# Notes on a nanobody against an Immunity 53 family protein

The target is an Immunity 53 family protein from Xanthocytophaga.

Target sequence: MNVLKWLEDWYANECNGDWEHGFGIKIETLDNPVWNVTIDLEETALEDVVIPYQYFEKQEGDFYGFKIENKQYNAFGDPSKLEFLLLNFQKIVEDTIRGPEM

Starting nanobody, numbered sequentially along the chain: QVQLVESGGGLVQAGGSLRLSCAASGSVSRLYGSGWYRQAPGKQRELVAAIFDNSDADYADSVKGRFTLSRDNAKNTVYLQMNSLKPEDTAVYYCNVLSSGFYWGQGTQVTVSS

The predicted pose of the binder on its target:
């Protein structure tokens, strides 16, 4: 499944007439450069999930990091990582709802 | 642009303490996250301690209970208090911040002699 279509469906399902007025998804670029992804998790299936900060660097210019704490998914990565950061979020959602896949 | 200046490194005997400081200057906006990483010769850079947006600090297992991360938001400065230092803590320590961008300091050497 295309992760962008999955994210659209996830967002649409979280919209209930209330959530979307205070919470949302932010995808932006920051200097140096990096992708920065912020997804609010209040009142979602991930509201109580906590994942301590993880950082991975294979070599200079090949890196990403993420955490879930305080009801927010925060992730960042080098310019080649946007799809990966969204796929990482999708896997966490799916593991939370159905448990880890085989 | 954000400039990072690390200080507080040096040579110390095993069991000793050091306090690293990382002062951010320039166009500093909201500070999403900040922390310390280290790289020993021939190894990949690894997380030591980091804190994001009103979260509790996250620590590498090898430093838990010995190192404490703190912030002074008024001074745009992050500190690493390093206690009970061991020879295996010898590395170049890098400050990193995520704010208007993802910035690294130049690094400060910490050497722990046995």

All structures and binding effects here are computed, and however plausible, none has been measured.

Trial 1. The read on Ser55Gly is a large loss in predicted affinity. In the starting design, which is the first reference, this CDR2 serine rests against target Glu69. With glycine, the binder cannot be placed reliably on the target. Losing the side chain may cost that contact or loosen the loop.

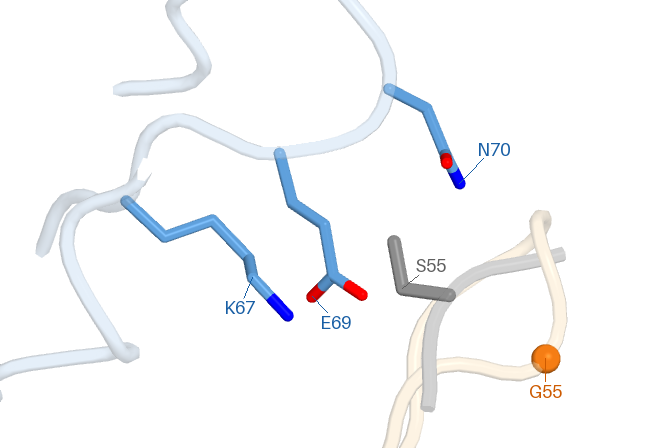
Ser55Gly laid onto the earlier design's pose, with the old side chain gray, the new one orange and target Lys67, Glu69 and Asn70 blue. These views use one predicted model apiece and draw its polar contacts as dashes; the text counts only contacts that most of the models share.

Trial 2. Binding after Phe52Trp is predicted to be better than that of the reference. The CDR2 phenylalanine lies against target Tyr53 and Lys67, and tryptophan keeps both while reaching target Phe76. Elsewhere, binder Leu98 also meets Phe76, and binder Tyr32 gains a hydrogen bond to target Glu28 and contact with target Leu30. The larger ring probably fills this mostly nonpolar surface more completely. The variant becomes the reference.

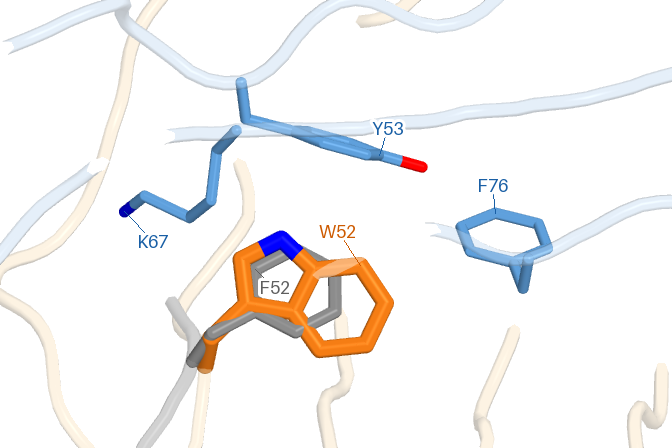
Phe52Trp, shown with target Tyr53, Lys67 and Phe76.

Trial 3. Following Asp56Lys, the binder is expected to bind about as strongly as before. The CDR2 aspartate only grazes target Lys67 and Glu69, and lysine only grazes Glu69, so reversing the charge yields no salt bridge. Binder Gln44 loses a hydrogen bond to the backbone of target Glu57, and binder Ser55 loses its packing against Glu69. The edit is not kept.

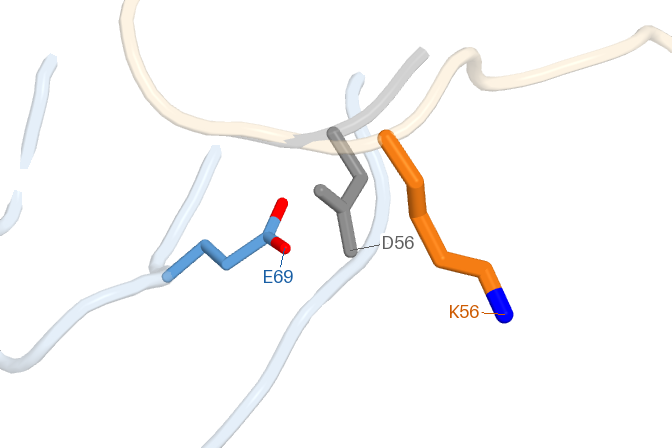
Asp56Lys, shown with target Glu69.

Trial 4. After Tyr32Leu, the binder is predicted to hold the target far more loosely than the reference does. The CDR1 tyrosine hydrogen-bonds to target Glu28 and lies against target Leu30, whereas the leucine variant has no dependable docking position. Leucine is hydrophobic too, but may lack the reach or flat face needed here. Tyr32 stays.

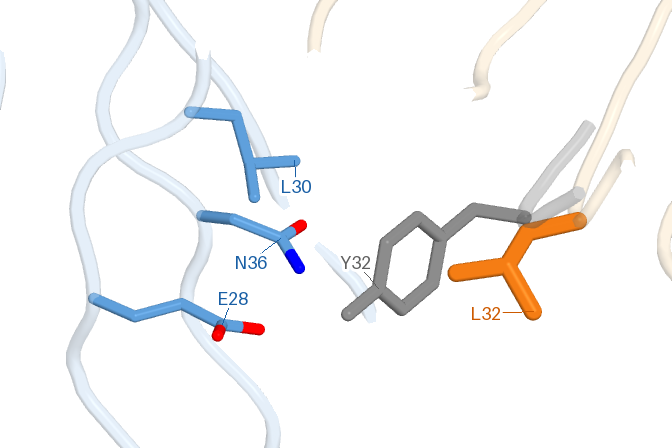
Tyr32Leu laid onto the earlier design's pose, with target Glu28, Leu30 and Asn36.

Trial 5. Swap in Asn54Glu/Asp56Lys and the modelled binding ends up much like that of the reference. In CDR2, Asn54 brushes target Asn70, and Glu54 makes a backbone hydrogen bond to it. Lys56 again sits at the fringe of target Glu69. The Gln44 and Ser55 contacts lost in trial 3 go again, as does the salt bridge from binder Asp58 to target Lys67. Gains and losses may roughly cancel, and neither edit is kept.

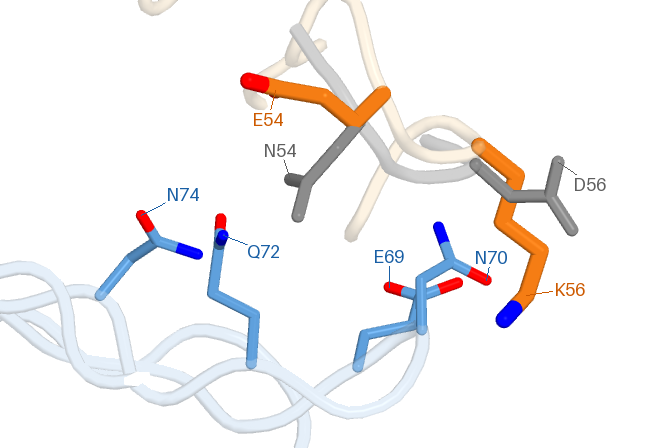
Asn54Glu/Asp56Lys, shown with target Glu69, Asn70, Gln72 and Asn74.

Trial 6. Noting Ser100Ile: predicted to be looser than the reference. This CDR3 serine meets target Asp31 through a backbone-to-backbone hydrogen bond, and with isoleucine the binder's placement becomes uncertain. A branched, hydrophobic side chain could disturb the loop's shape, though the contacts do not show a cause. The edit is dropped.

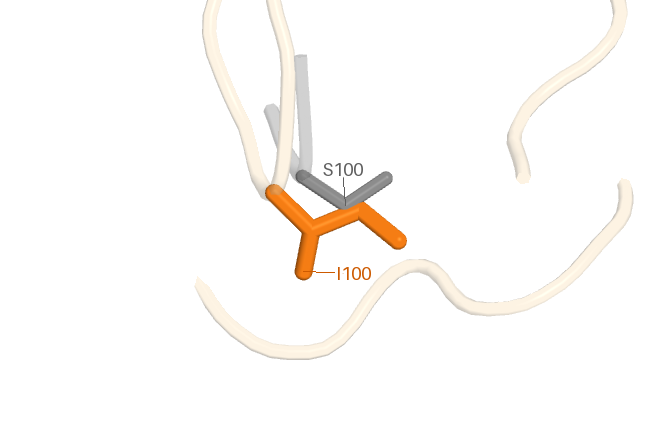
Ser100Ile, with no target residue close enough to be drawn.

Trial 7. The read on Trp52Tyr/Phe102Leu is a steep fall in predicted affinity. In the reference, Trp52 covers target Tyr53, Lys67 and Phe76. Phe102, in CDR3, nestles against target Val34, Phe63 and Phe76, while its backbone hydrogen-bonds to target Asp31 and Asn32. The variant yields no trustworthy complex. Both edits shrink side chains bordering Phe76, but their effects cannot be separated, and both are dropped.

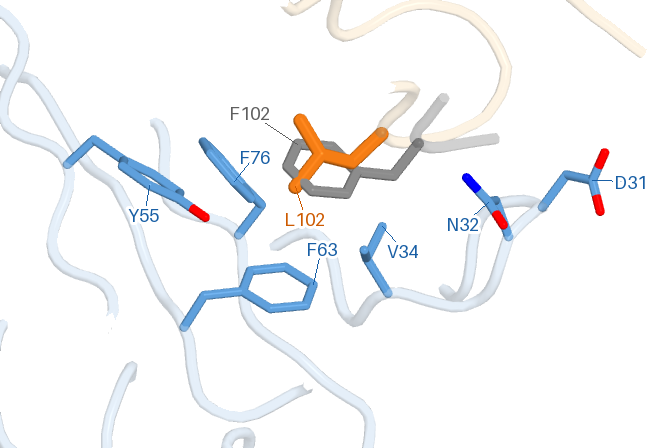
Phe102Leu, shown with target Asp31, Asn32, Val34, Tyr55, Phe63 and Phe76.

Trial 8. Computed binding after Tyr32Phe is better than that of the reference. The ring stays against target Leu30 but gives up its hydrogen bond to target Glu28, which now forms a salt bridge with binder Arg30. Binder Trp52 adds contact with target Asn74, while the Gln44 bond to target Glu57 and the Ser55 packing against target Glu69 lapse. Taken with trial 4, this suggests that the ring is what matters, and that removing the hydroxyl frees Glu28 for a charged partner. This is the new reference.

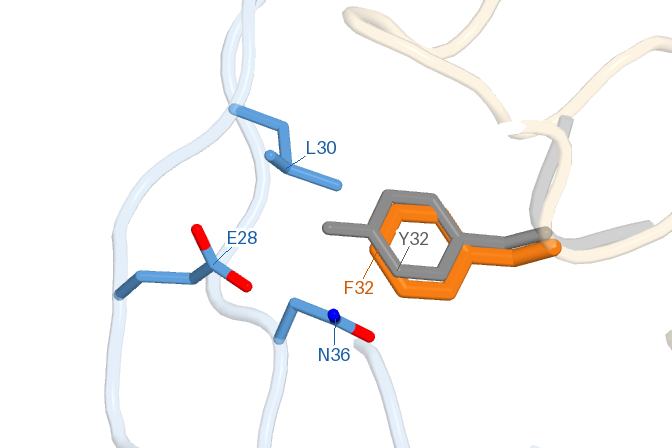
Tyr32Phe, shown with target Glu28, Leu30 and Asn36.

Trial 9. Following Trp52Leu/Tyr103Ile, the binder is predicted to bind more weakly. Leu52 retains target Tyr53 and Lys67 but loses Asn74 and Phe76. In CDR3, Tyr103 hydrogen-bonds to target Asp31 and leans on target Asn32, whereas isoleucine makes no lasting contact. The binder shifts, and CDR1 finds new contacts with target Leu30, Asp31 and Asn32. However, binder Arg30, Tyr37 and Gln44 lose their polar links to target Glu28, Tyr53 and Lys58, respectively. Either edit could contribute, and neither is kept.

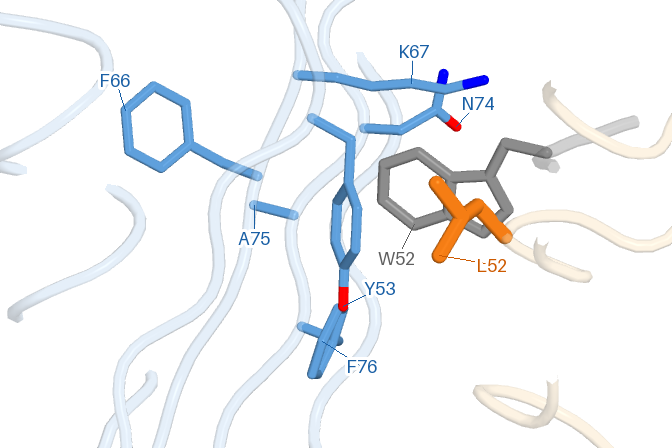
Trp52Leu, shown with target Tyr53, Phe66, Lys67, Asn74, Ala75 and Phe76.

Trial 10. After Phe32Thr, the binder's predicted hold on the target is much looser than the reference's. Phenylalanine lies against target Leu30, and the small, polar threonine leaves the binder without a settled position. As with leucine, the likely problem is the missing aromatic ring. Phe32 stays.

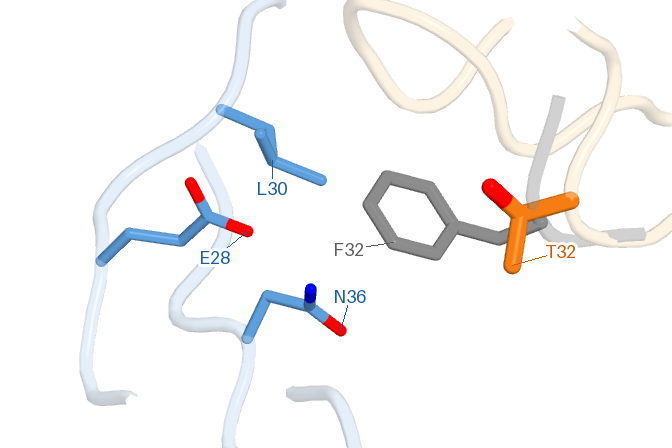
Phe32Thr, shown with target Glu28, Leu30 and Asn36.

Trial 11. Swap in Gly33Asn/Ser100Glu and the result is a stronger binder in the model. Gly33, in CDR1, has no consistent target contact, while asparagine just reaches target Tyr53 and Phe76. Glu100 preserves the backbone hydrogen bond to target Asp31, and binder Phe32 gains contact with target Asn36. These modest changes do not clearly explain the gain, and neither edit can be credited alone. Both enter the reference.

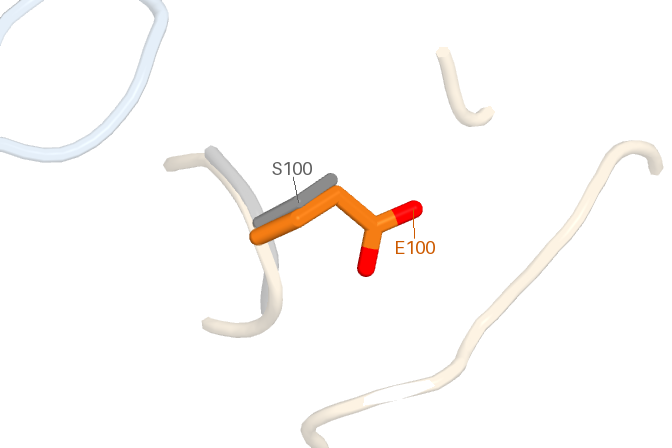
Ser100Glu, with no target residue near enough to be drawn.

Trial 12. Noting Arg30Leu: predicted to be far looser than the reference. The CDR1 arginine forms a salt bridge with target Glu28, despite lying near the like-charged target Lys26. Leucine can make no such bridge, and no convincing complex emerges. The attraction to Glu28 appears to outweigh any repulsion from Lys26, so Arg30 stays.

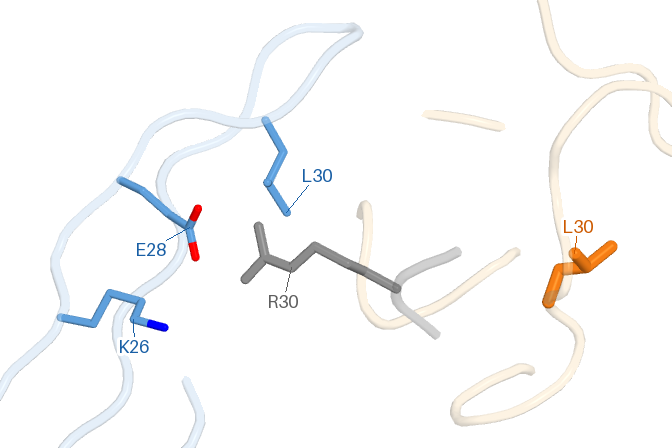
Arg30Leu laid onto the earlier design's pose, with target Lys26, Glu28 and Leu30.

Trial 13. The read on Trp52His is a large drop in computed affinity. Tryptophan spans target Tyr53, Lys67, Asn74 and Phe76, but histidine ends up against target Phe56 as the binder moves. Binder Phe32 loses target Leu30 and Asn36, and binder Asp58 loses target Tyr53. A smaller, more polar ring seems unable to anchor the original arrangement. The edit is dropped.

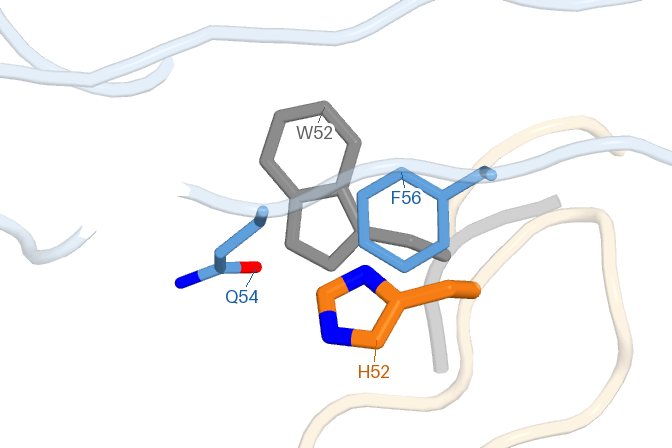
Trp52His with the old binder laid onto the new pose, alongside target Gln54 and Phe56.

Trial 14. Predicted binding after Leu98Arg is far worse than that of the reference. This CDR3 leucine sits against target Leu30 and Phe76, and the arginine variant cannot be docked with any certainty. A long, charged side chain is probably a poor match for these hydrophobic neighbours. Leu98 stays.

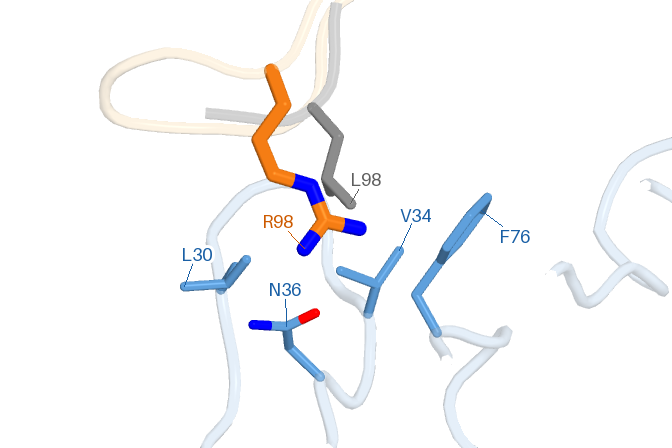
Leu98Arg laid onto the earlier design's pose, with target Leu30, Val34, Asn36 and Phe76.

Trial 15. Following Trp52Leu, this time alone, the binder is expected to bind much more weakly. Leucine again keeps target Tyr53 and Lys67 but falls short of Asn74 and Phe76. Binder Tyr37 gains packing against Tyr53, while binder Phe32 comes away from target Leu30. The isolated edit supports the idea that tryptophan's breadth matters, and Trp52 stays.

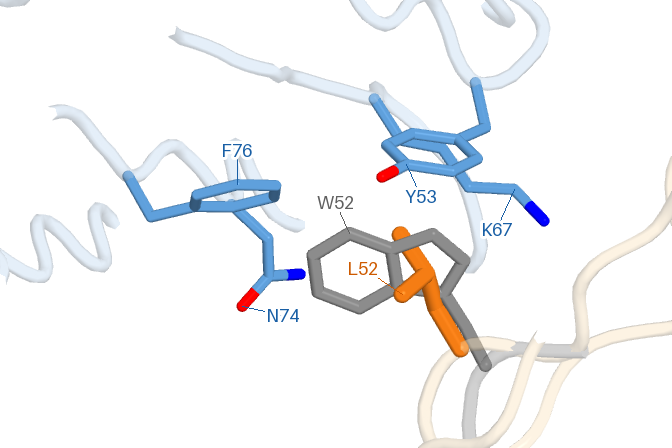
Trp52Leu, shown with target Tyr53, Lys67, Asn74 and Phe76.

Trial 16. After Gly101Arg/Phe102Asn, the binder is modelled as holding the target far more loosely than the reference does. In CDR3, Gly101 skims target Leu30 and Asp31, and Phe102 fills the patch formed by target Val34, Phe63 and Phe76. The variant has no reliable placement. Arginine may crowd the loop, or asparagine may leave the hydrophobic patch uncovered, and the trial cannot tell these apart. Both edits are dropped.

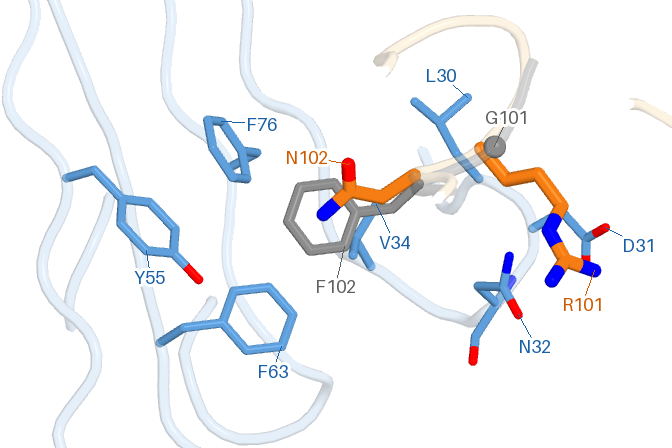
Gly101Arg/Phe102Asn laid onto the earlier design's pose, with target Leu30, Asp31, Asn32, Val34, Tyr55, Phe63 and Phe76.

Trial 17. Swap in Ser55Arg and predicted binding ends up on a par with the reference. Serine here makes only glancing contact with target Lys67, Glu69 and Asn70. Arginine lies along Glu69 and hydrogen-bonds to target Gln72, with no evident net benefit. The position seems to tolerate a long polar side chain better than it did glycine. The edit is not kept.

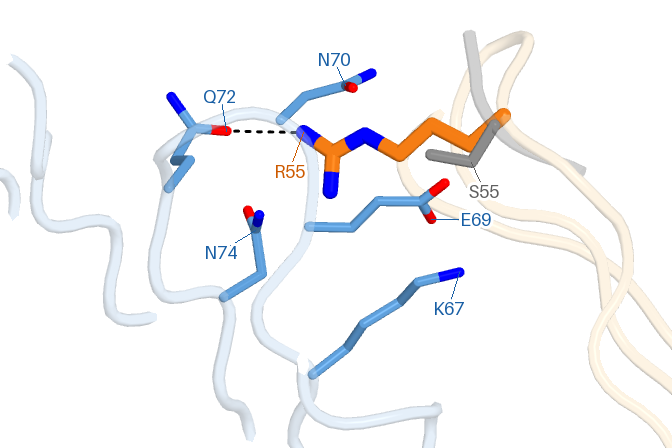
Ser55Arg, shown with target Lys67, Glu69, Asn70, Gln72 and Asn74.

Trial 18. Noting Asp56Gly: predicted to be tighter than the reference. Aspartate has no persistent target contact here, whereas glycine makes a backbone hydrogen bond to target Lys67. Binder Ser55 now hydrogen-bonds to Lys67 and rests on target Glu69, and binder Asp58 gains contact with target Pro52. Since lysine at position 56 made no difference, the gain probably comes from glycine letting CDR2 settle closer, rather than just from removing a negative charge. The edit is kept.

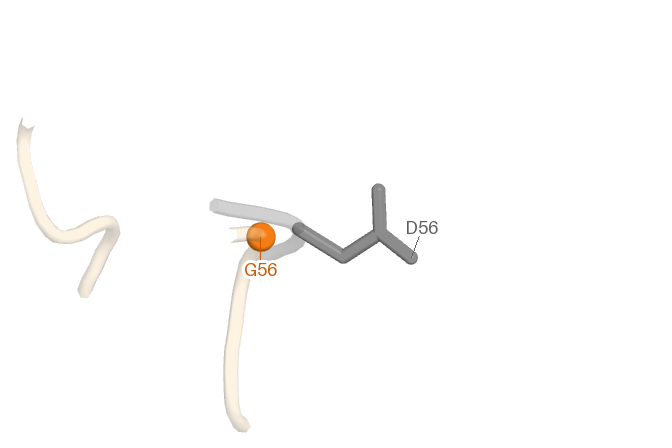
Asp56Gly, with no target residue close enough to be drawn.

The best design is the one from trial 18. It carries Tyr32Phe/Gly33Asn/Phe52Trp/Asp56Gly/Ser100Glu and is predicted to bind far better than the starting nanobody, with a confidently modelled interface.

Final sequence: QVQLVESGGGLVQAGGSLRLSCAASGSVSRLFNSGWYRQAPGKQRELVAAIWDNSGADYADSVKGRFTLSRDNAKNTVYLQMNSLKPEDTAVYYCNVLSEGFYWGQGTQVTVSS

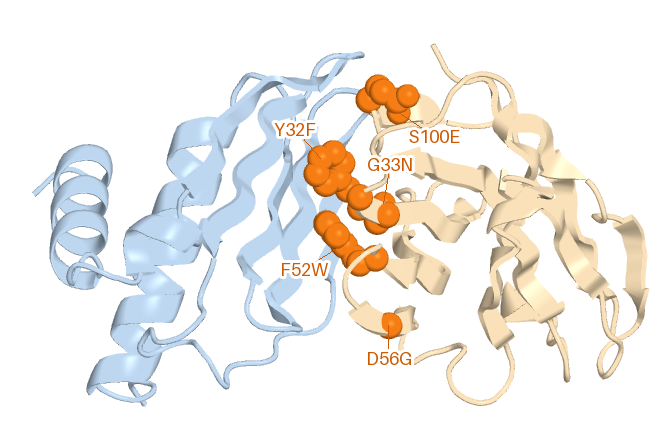
The whole final complex, with the target pale blue, the binder pale orange and the side chains that differ from the start as orange spheres.

For this target, the predictions favor covering its hydrophobic strand surface with large nonpolar side chains. That means tryptophan at binder position 52 across target Tyr53, Lys67, Asn74 and Phe76, phenylalanine at 32 against target Leu30, and leucine at 98 against Leu30 and Phe76. Binder Phe102 covers target Val34, Phe63 and Phe76, although it was only ever replaced alongside another edit.

Around this core, they favor binder Arg30 opposite target Glu28, and Ser55 with Gly56 beside target Lys67. Binder Asn33 and Glu100 are supported only as a pair, with the CDR3 backbone bonded to target Asp31. The final model also uses framework residues that were never edited: Tyr37, Leu47 and Arg45, the first two at target Tyr53 and the last in a salt bridge with target Glu57.

On the binder, the predictions argue against smaller side chains at 52, nonaromatic ones at 32, arginine at 98, leucine at 30, glycine at 55 and isoleucine at 100. Adding positive charge at 55 or 56, near target Glu69, brings no predicted gain.